How does an antibody grip a surface where small side chains and polar backbone lie among tyrosines and charged groups? Nonpolar patches need a close fit, while buried polar groups need partners to replace the water they lose. This is the problem posed by a putative minor capsid protein from Lacticaseibacillus. Every structure and binding effect described here is computed, not measured.

Target: MSVIQPDRAWLNDTVTVERFLGEGDYNKPTYDKAITLAPVRVDLTKDFSGVGANRTIVANATVFLFAAYTAGYPDAIDDSWLQARLTFNDHQYKVVDWSSHEEPDSSAPFSIELKVI

Starting antibody Fv: VH: EVQLVESGGDLVKPGGSLKLSCAASGFTFSEYFMSWVRQTPDKRLEWVATINKSGRYKYYPDTVKGRFTISRDNAKNTLYLQMSSLKSEDTAMYYCTRNILDENNWPAGMDYWGQGTSVTVSS VL: NIMMTQSPSSLAVSAGEKVTMNCKSSQSLFHIAYKKDALAWYQQKPGQSPKLLIYWASTRASGVPDRFTGSGSGTDFTLTISSVQTEDLAVYYCHQYLSNLDQTFGGGTKLEIK

The two are predicted to dock like this:
């Protein structure tokens, strides 16, 4: 089964990510060194949960990473990426969810989606 | 001293299978992307496969995809290439290579190459 | 796939002469994360494995003599040897690594010393 990659032209964004290391002195968040993720796609479309008037925002944006193209693509992703600080165009976001797609049993490429608020 | 030593090359018939190994030493194997590159009899170089540090992500050109599998055992410092459905055009010298160490996790050029192991696919 | 074309296919020069060889890609090799072109040069001497000379188009690998210079950008790249030595007899290959889906080498330029 052939893997279908996105067109490279779709990936035109750069973000930085700092993984959350916990709260340090005076309950201030501490972060690991910044990692540049590029190229990526930032989709600023808000993501919702629920129905009708009871919908709630679950993400303000989604960041798409593809292992085939994205420098900084992690060797593994897990819940240690939650609460990471993501910077895009001088705006800071918090990673609140992630999902990954991994071969070999799919036609989809190796990819990660980061949901941010 | 960085060393990469390939083994397992042989003469095989078309349709056959072969597993290549590469023993790595002199560096922290699990911190590097690794690749296989082959050199055909006309001296052309062809990329065959790349594997990330953990072994989770594997990349191939269409010419070998579905027939070749790259893998690694970080506990044994060994890189593998499992080849199946071999064709005459797979005849080549196969090199184990280490990709340059990179802070932004991108497998750039190949700074160390083994001596190669020879694979011949012939009736 | 990104095609890589090297020229000339071979050349012969006297020791001490300046040599220029070219590598052209069918698409830009610019990588936005590094703001550099994803292009390497290798030297393969007779009977030996390839050896890295240049990566990211112009960065000289450790231990490579100053006479080797990589230049160019986008789709057009040049390897220059400022004063050829007898030990530079080799085939030189360019290599693009812009994506993990497609890595390609040029066909090589054979350098001979008269």
């Amino acid at each position: 089964m052939s893997v279908i990659q996105p067109d490279r032209a779709w990936l035109n964004d750069t973000v930085t990510v700092e993984r959350f290391l916990g709260e340090g002195d005076y309950n201030k968040p501490t972060y690991d060194k910044a990692i540049t993720l590029a190229p990526v796609r930032v989709d600023l479309t808000k993501d919702f949960s629920g129905v009708g008037a009871n919908r709630t925002i679950v993400a303000n944006a989604t960041v798409f990473l593809f292992a085939a193209y994205t420098a900084g693509y992690p060797d593994a992703i897990d819940d240690s990426w939650l609460q990471a600080r993501l910077t895009f165009n001088d705006h800071q976001y918090k990673v609140v969810d992630w999902s990954s797609h991994e071969e070999p049993d799919s036609s989809a490429p190796f990819s990660i989606e980061l949901k941010v608020i | 001293e960085v060393q990469l030593v390939e083994s397992g090359g042989d003469l095989v018939k078309p349709g056959g299978s072969l597993k290549l190994s590469c023993a790595a030493s002199g560096f922290t194997f699990s911190e590097y992307f690794m690749s296989w590159v082959r050199q055909t009899p006309d001296k052309r170089l062809e990329w065959v496969a790349t594997i990330n540090k953990s072994g989770r992500y594997k990349y191939y050109p269409d010419t070998v995809k579905g027939r070749f599998t790259i893998s690694r055992d970080n506990a044994k410092n060994t890189l593998y290439l499992q080849m199946s459905s071999l064709k005459s055009e797979d005849t080549a010298m196969y090199y184990c290579t280490r990709n340059i160490l990179d802070e932004n996790n991108w497998p750039a050029g190949m700074d160390y190459w083994g001596q190669g192991t020879s694979v011949t696919v012939s009736s | 796939n990104i095609m890589m074309t090297q020229s000339p296919s071979s050349l012969a020069v006297s020791a001490g002469e300046k040599v220029t060889m070219n590598c052209k890609s069918s698409q830009s090799l610019f990588h936005i994360a590094y703001k550099k072109d994803a292009l390497a040069w290798y030297q393969q001497k007779p009977g030996q494995s390839p050896k890295l000379l240049i990566y990211w188009a112009s960065t000289r690998a450790s231990g490579v003599p100053d006479r080797f210079t990589g230049s160019g950008s986008g789709t057009d790249f040049t390897l220059t040897i400022s004063s050829v030595q007898t030990e530079d007899l080799a085939v030189y290959y360019c290599h693009q690594y812009l994506s993990n889906l497609d890595q390609t080498f040029g066909g090589g330029t054979k350098l001979e010393i008269k």

Numbering runs sequentially along each chain. Binder residues are marked VH or VL, and unmarked residues belong to the target. Each design modifies the reference, the best design so far.

## Design 1: VH 56

VH R56 forms a salt bridge with the target's E102. Will the target be bound less tightly after VH R56L?

Prediction: Yes, less tightly. Leucine only grazes D75, A76 and S107, and two CDR-H3 hydrogen bonds disappear. An uncharged side chain probably suits this acidic neighbourhood poorly.

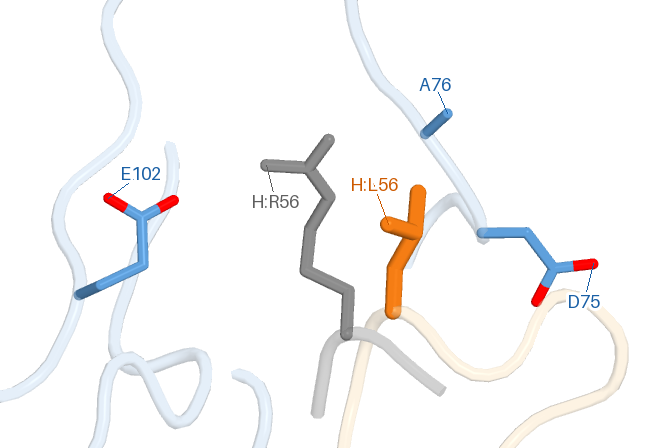
VH R56L near D75, A76 and E102, with the old side chain gray, the new one orange and target residues blue. Throughout, dashed lines are the polar contacts of just the one model drawn; a bond that most other predictions lack is treated as absent in the text.

## Design 2: Two aromatics and an isoleucine

VH Y57 packs against Y73, D75, E102 and F110 and hydrogen-bonds to E102. VH W106 covers A68 through A71, and VL I32 touches A38 and P39. Should VH Y57M with VH W106L and VL I32L be avoided?

Prediction: Yes, binding drops. VH M57 meets A67, Y73 and P109, VL L32 meets N12 and P39, and VH L106 retains only A71. Losing tryptophan's broad face is a plausible cause, though not isolated.

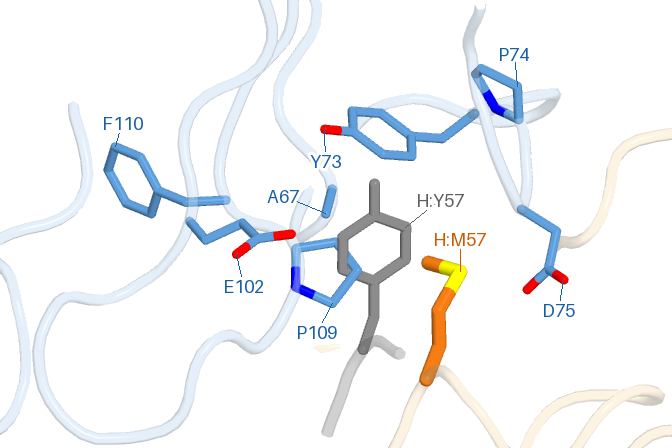
VH Y57M with A67, Y73, P74, D75, E102, P109 and F110.

## Design 3: CDR-H2 and CDR-L3

VH S54 and VH K58 brush D75 and F110 respectively, while VL N100 hydrogen-bonds to the backbone of A67 and A68. How do VH S54Y, VH K58S and VL N100I affect the bound state?

Prediction: It is destabilised. VH Y54 rests against D75 and VH S58 makes little contact. VL I100 keeps the backbone bond to A68 but, lacking a side-chain amide, loses the bond to A67, which may contribute.

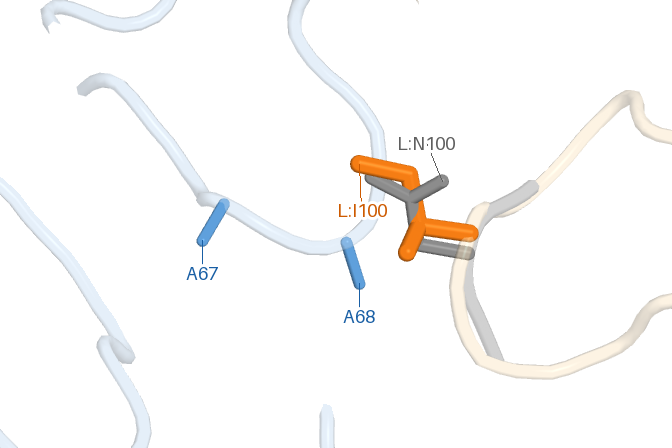
VL N100I beside A67 and A68.

## Design 4: VL 32 and 101

VL I32 lies against A38 and P39, and VL L101 against Q5, A68 and Y69. With VL I32E and VL L101M, is binding increased, decreased or unchanged?

Prediction: Greatly decreased. No reliable bound arrangement emerges, so contacts offer no explanation. A carboxylate beside alanine and proline could be costly, but methionine may share the blame.

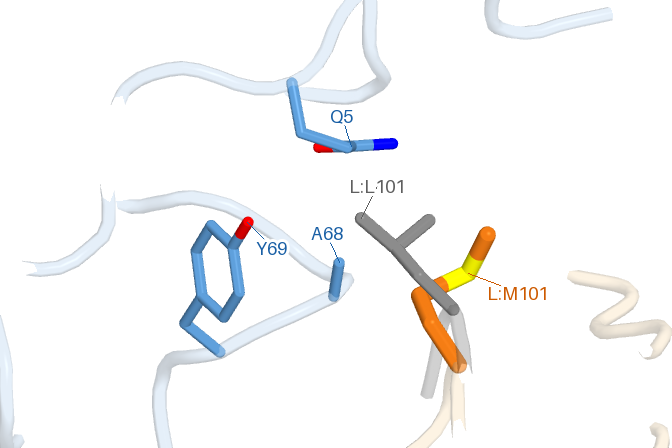
VL L101M with Q5, A68 and Y69.

## Design 5: VL 33 and 34

VL A33 touches A38, and VL Y34 touches A71. Would a design with VL A33V and VL Y34S bind more weakly or more strongly than the reference?

Prediction: Much more weakly, most likely. Its placement on the target is uncertain. Valine's branching might disturb the loop, or serine might leave A71 uncovered.

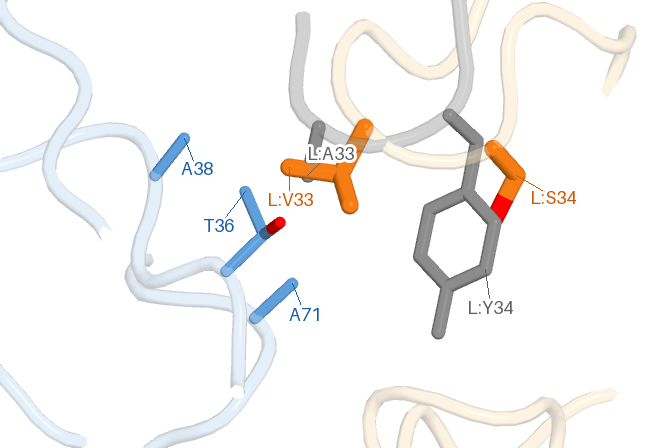
VL A33V and VL Y34S near T36, A38 and A71.

## Design 6: VL 98

VL L98 leans on R8. Will VL L98F let the binder engage the target more strongly?

Prediction: No, about as strongly. Aromatic rings can stack on arginine, but this one hardly reaches R8. A salt bridge appears between VH K53 and D75 without net benefit.

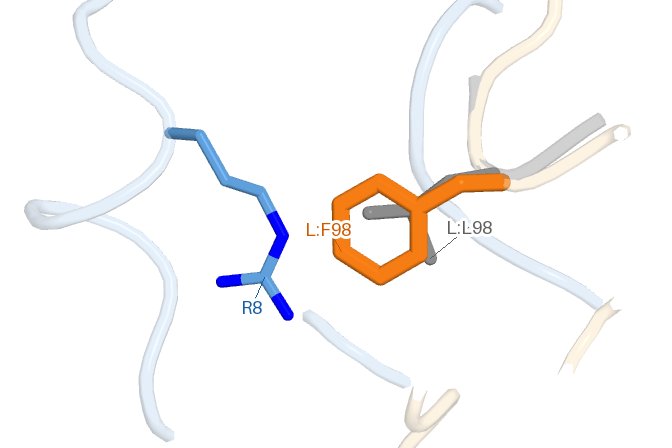
VL L98F beside R8.

## Design 7: VL 101

VL L101 nestles against Q5, A68 and Y69. Will the target be held less tightly after VL L101I?

Prediction: No, more tightly, and this becomes the reference. Isoleucine touches the same three residues, so the contacts do not explain the gain. Branching nearer the backbone may improve the fit or steady the loop.

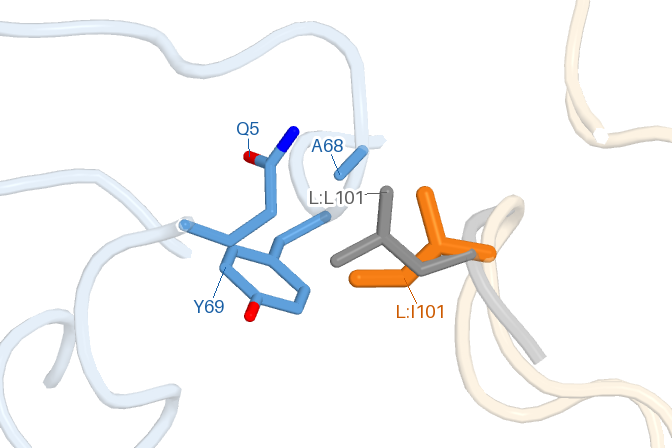
VL L101I against Q5, A68 and Y69.

## Design 8: Three loops

VH Y59 touches A67, VH N104 hydrogen-bonds to the backbone of T36 and G72, and VL A33 touches A38. Should we avoid combining VH Y59A, VH N104D and VL A33P?

Prediction: Yes, binding drops sharply, and no dependable complex emerges. Alanine removes a ring, aspartate removes a hydrogen-bond donor, and proline constrains the backbone. Any could be responsible.

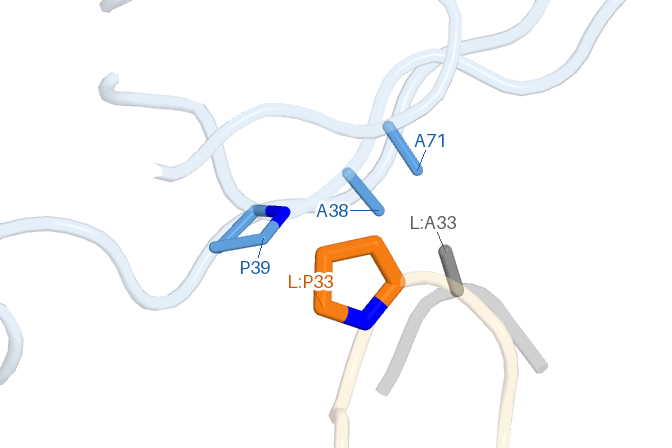
VL A33P, laid onto the earlier design's pose, with A38, P39 and A71.

## Design 9: CDR-L1 and CDR-L3

VL I32 contacts A38 and P39, VL L98 contacts R8, and VL S99 contacts Y69. What do VL I32T, VL L98F and VL S99E do to the bound state?

Prediction: It is strongly destabilised, although VL F98 meets R8 and VL E99 forms a salt bridge with it. VL T32 scarcely reaches A38 and P39. As in design 4, a polar residue here accompanies a large loss, suggesting that this patch needs nonpolar cover.

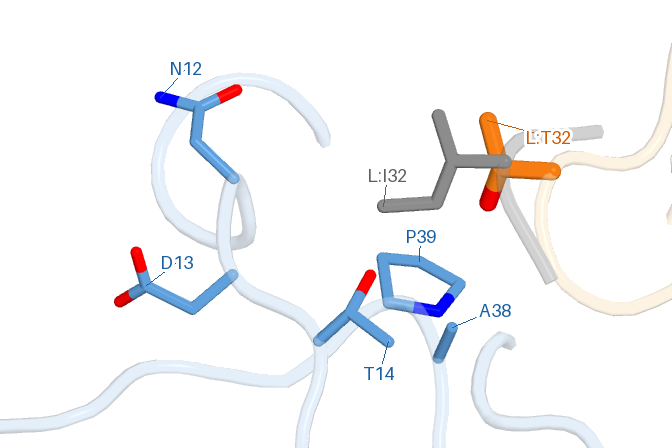
VL I32T with N12, D13, T14, A38 and P39.

## Design 10: VH 53 and 54

In the reference, VH K53 grazes D75 and VH S54 hydrogen-bonds to it. Do VH K53R and VH S54N leave binding increased, decreased or unchanged?

Prediction: Increased, and both are carried forward. VH R53 forms a salt bridge with D75 and VH N54 bonds to its backbone, while VH N52 loses its bond. Holding both parts of this aspartate may explain the pair's success.

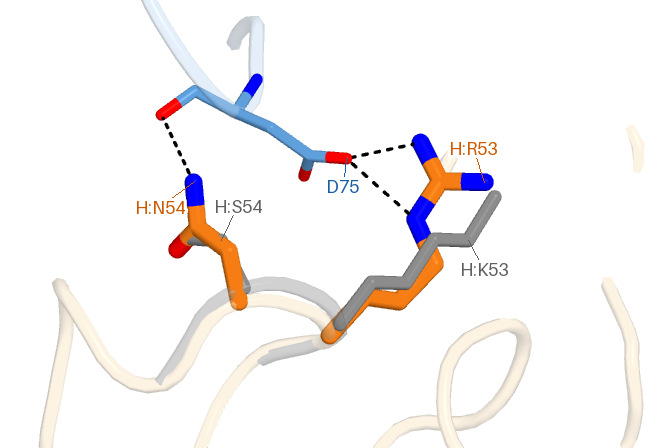
VH K53R and VH S54N around D75.

## Design 11: VH 52 and VL 33

VH N52 now only brushes D75, and VL A33 touches A38. Would VH N52R with VL A33L bind more weakly or more strongly?

Prediction: More weakly, most likely. VH R52 bonds to the backbone of A67 and Y73, and VL L33 spreads across T36, L37, A38 and A71. However, VH N104 loses T36 and VL Y34 loses A71, so the new contacts may simply displace useful ones.

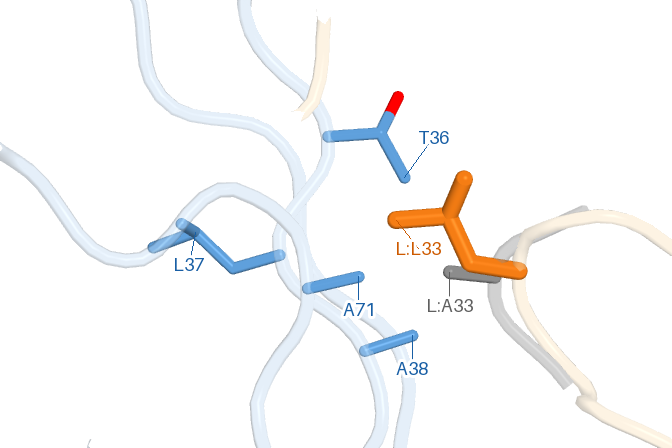
VL A33L among T36, L37, A38 and A71.

## Design 12: CDR-H2 and VL 32

VH N52 brushes D75, VH Y57 contacts Y73, D75, E102 and F110, and VL I32 covers A38 and P39. Will VH N52R, VH Y57G and VL I32L strengthen engagement?

Prediction: Yes, and all three enter the reference. VH R52 bonds to the A67 backbone, and VL L32 adds N12 and D13 to its contacts. VH G57 only skims P109, and VH R56 loses its E102 salt bridge. Glycine may make room for the new arginine, but no substitution earns individual credit.

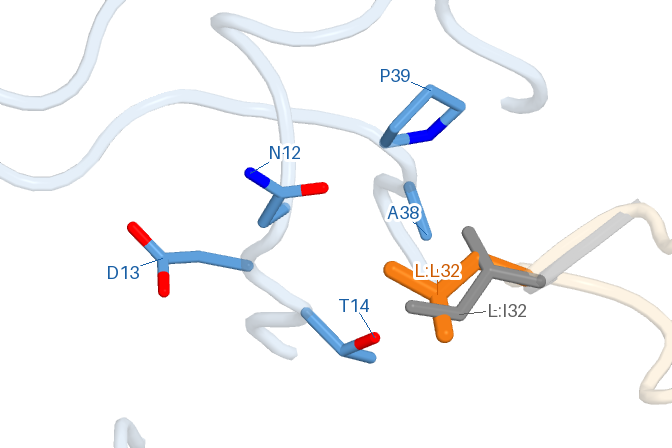
VL I32L with N12, D13, T14, A38 and P39.

## Design 13: CDR-H3 and CDR-L1

VH I100 and VL K35 have no lasting target contacts, while VL A33 touches A38. Will VH I100L, VL A33L and VL K35E loosen binding?

Prediction: No, it is about equally tight. VH L100 and VL E35 stay unengaged. VL L33 spans T36 through A38 and A71, but VH N104 loses its T36 bond, perhaps cancelling any gain.

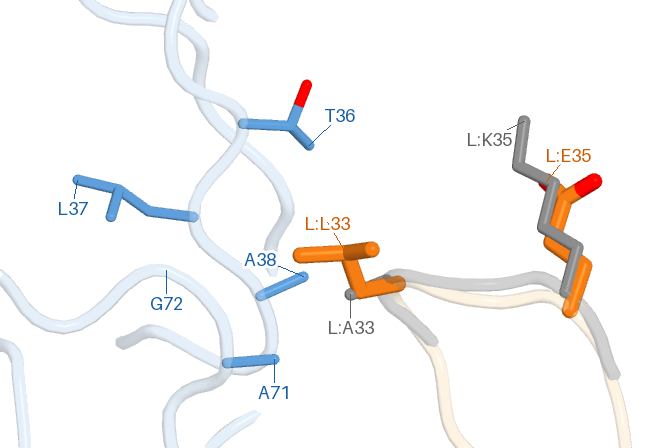
VL A33L and VL K35E with T36, L37, A38, A71 and G72.

## Design 14: VH 108 and VL 33

VH A108 makes no steady target contact, and VL A33 rests on A38. Should VH A108N with VL A33L be avoided?

Prediction: Not necessarily; the pair is neutral. VH N108 stays unengaged. VL L33 again broadens its contacts while VH N104 loses its T36 bond and VL Y34 loses A71, suggesting competition for space.

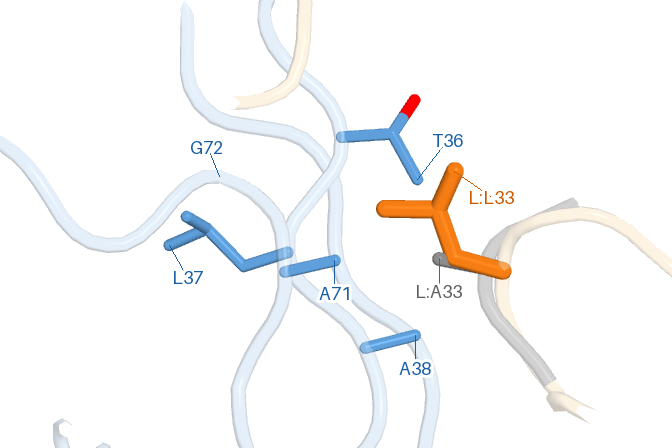
VL A33L near T36, L37, A38, A71 and G72.

## Design 15: VL 61

VL A61, in CDR-L2, has no persistent target contact. How does VL A61Y affect the bound state?

Prediction: It is essentially unaltered. Tyrosine finds no partner either, presumably because it lies too far away.

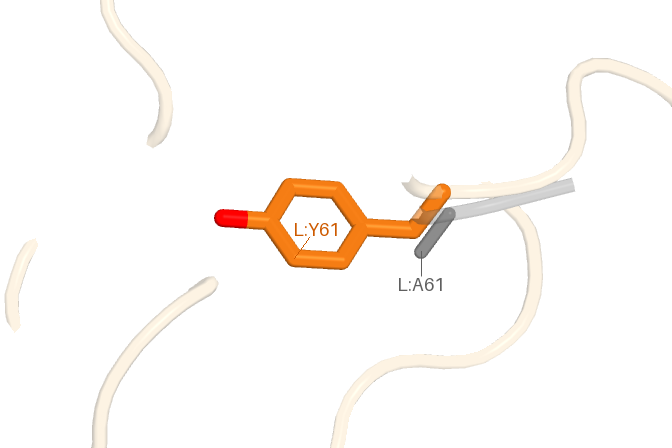
VL A61Y, with no target residue close enough to draw.

## Design 16: VL 30

VL F30 just grazes R8. After VL F30L, is binding increased, decreased or unchanged?

Prediction: About unchanged. Leucine also grazes R8, and although VL L32 and VL L98 lose some packing, the ring seems dispensable.

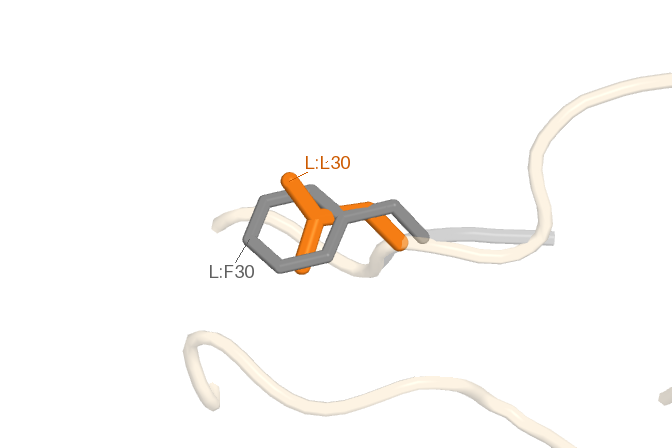
VL F30L, with no target residue near enough to show.

## Design 17: VL 33 and 101

VL A33 touches A38, and VL I101 touches Q5, A68 and Y69. Would VL A33V with VL I101L bind more weakly or more strongly?

Prediction: Far more weakly, with no trustworthy placement. The substitution at VL 101 undoes an earlier gain, but the starting design docks with that leucine. Suspicion therefore falls on valine, shared with design 5 though never tested alone.

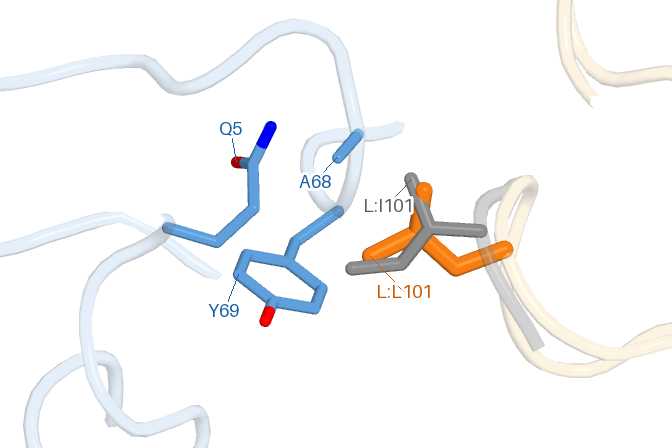
VL I101L with Q5, A68 and Y69.

## What this target wants

The best is design 12, carrying VH N52R, VH K53R, VH S54N, VH Y57G, VL I32L and VL L101I. It has a confidently modelled interface and is predicted to bind far better than the start.

Final design: VH: EVQLVESGGDLVKPGGSLKLSCAASGFTFSEYFMSWVRQTPDKRLEWVATIRRNGRGKYYPDTVKGRFTISRDNAKNTLYLQMSSLKSEDTAMYYCTRNILDENNWPAGMDYWGQGTSVTVSS VL: NIMMTQSPSSLAVSAGEKVTMNCKSSQSLFHLAYKKDALAWYQQKPGQSPKLLIYWASTRASGVPDRFTGSGSGTDFTLTISSVQTEDLAVYYCHQYLSNIDQTFGGGTKLEIK

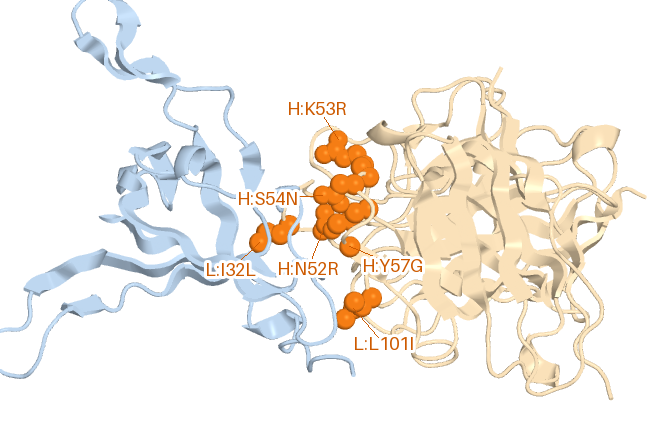
The final complex, target pale blue and binder pale orange, with side chains that differ from the start as orange spheres.

The predictions favor polar partners for the target's backbone and for D75. VH R52 and VL N100 bond to the A67 backbone, VH N104 to that of T36 and G72, and VH N105 to that of Y73. VH R53, VH N54 and VH N105 surround D75, while VH E103 pairs with K33. VH R56 ends up bonded to the S107 backbone, so its original salt bridge appears dispensable, although leucine there fares worse.

They also favor well-fitted nonpolar side chains: VH W106 over Y69 through A71, VL Y34 on A71, VL L32 over A38 and P39, and VL I101 against Q5, A68 and Y69. Alanine suffices at VL 33, where leucine adds contacts without predicted benefit.

On evidence from combined substitutions, the predictions disfavor polar residues at VL 32, valine or proline at VL 33, and removing the amides of VL N100 or VH N104. Changes away from the interface offer little, and a new contact seems worthwhile only when it outweighs what it displaces.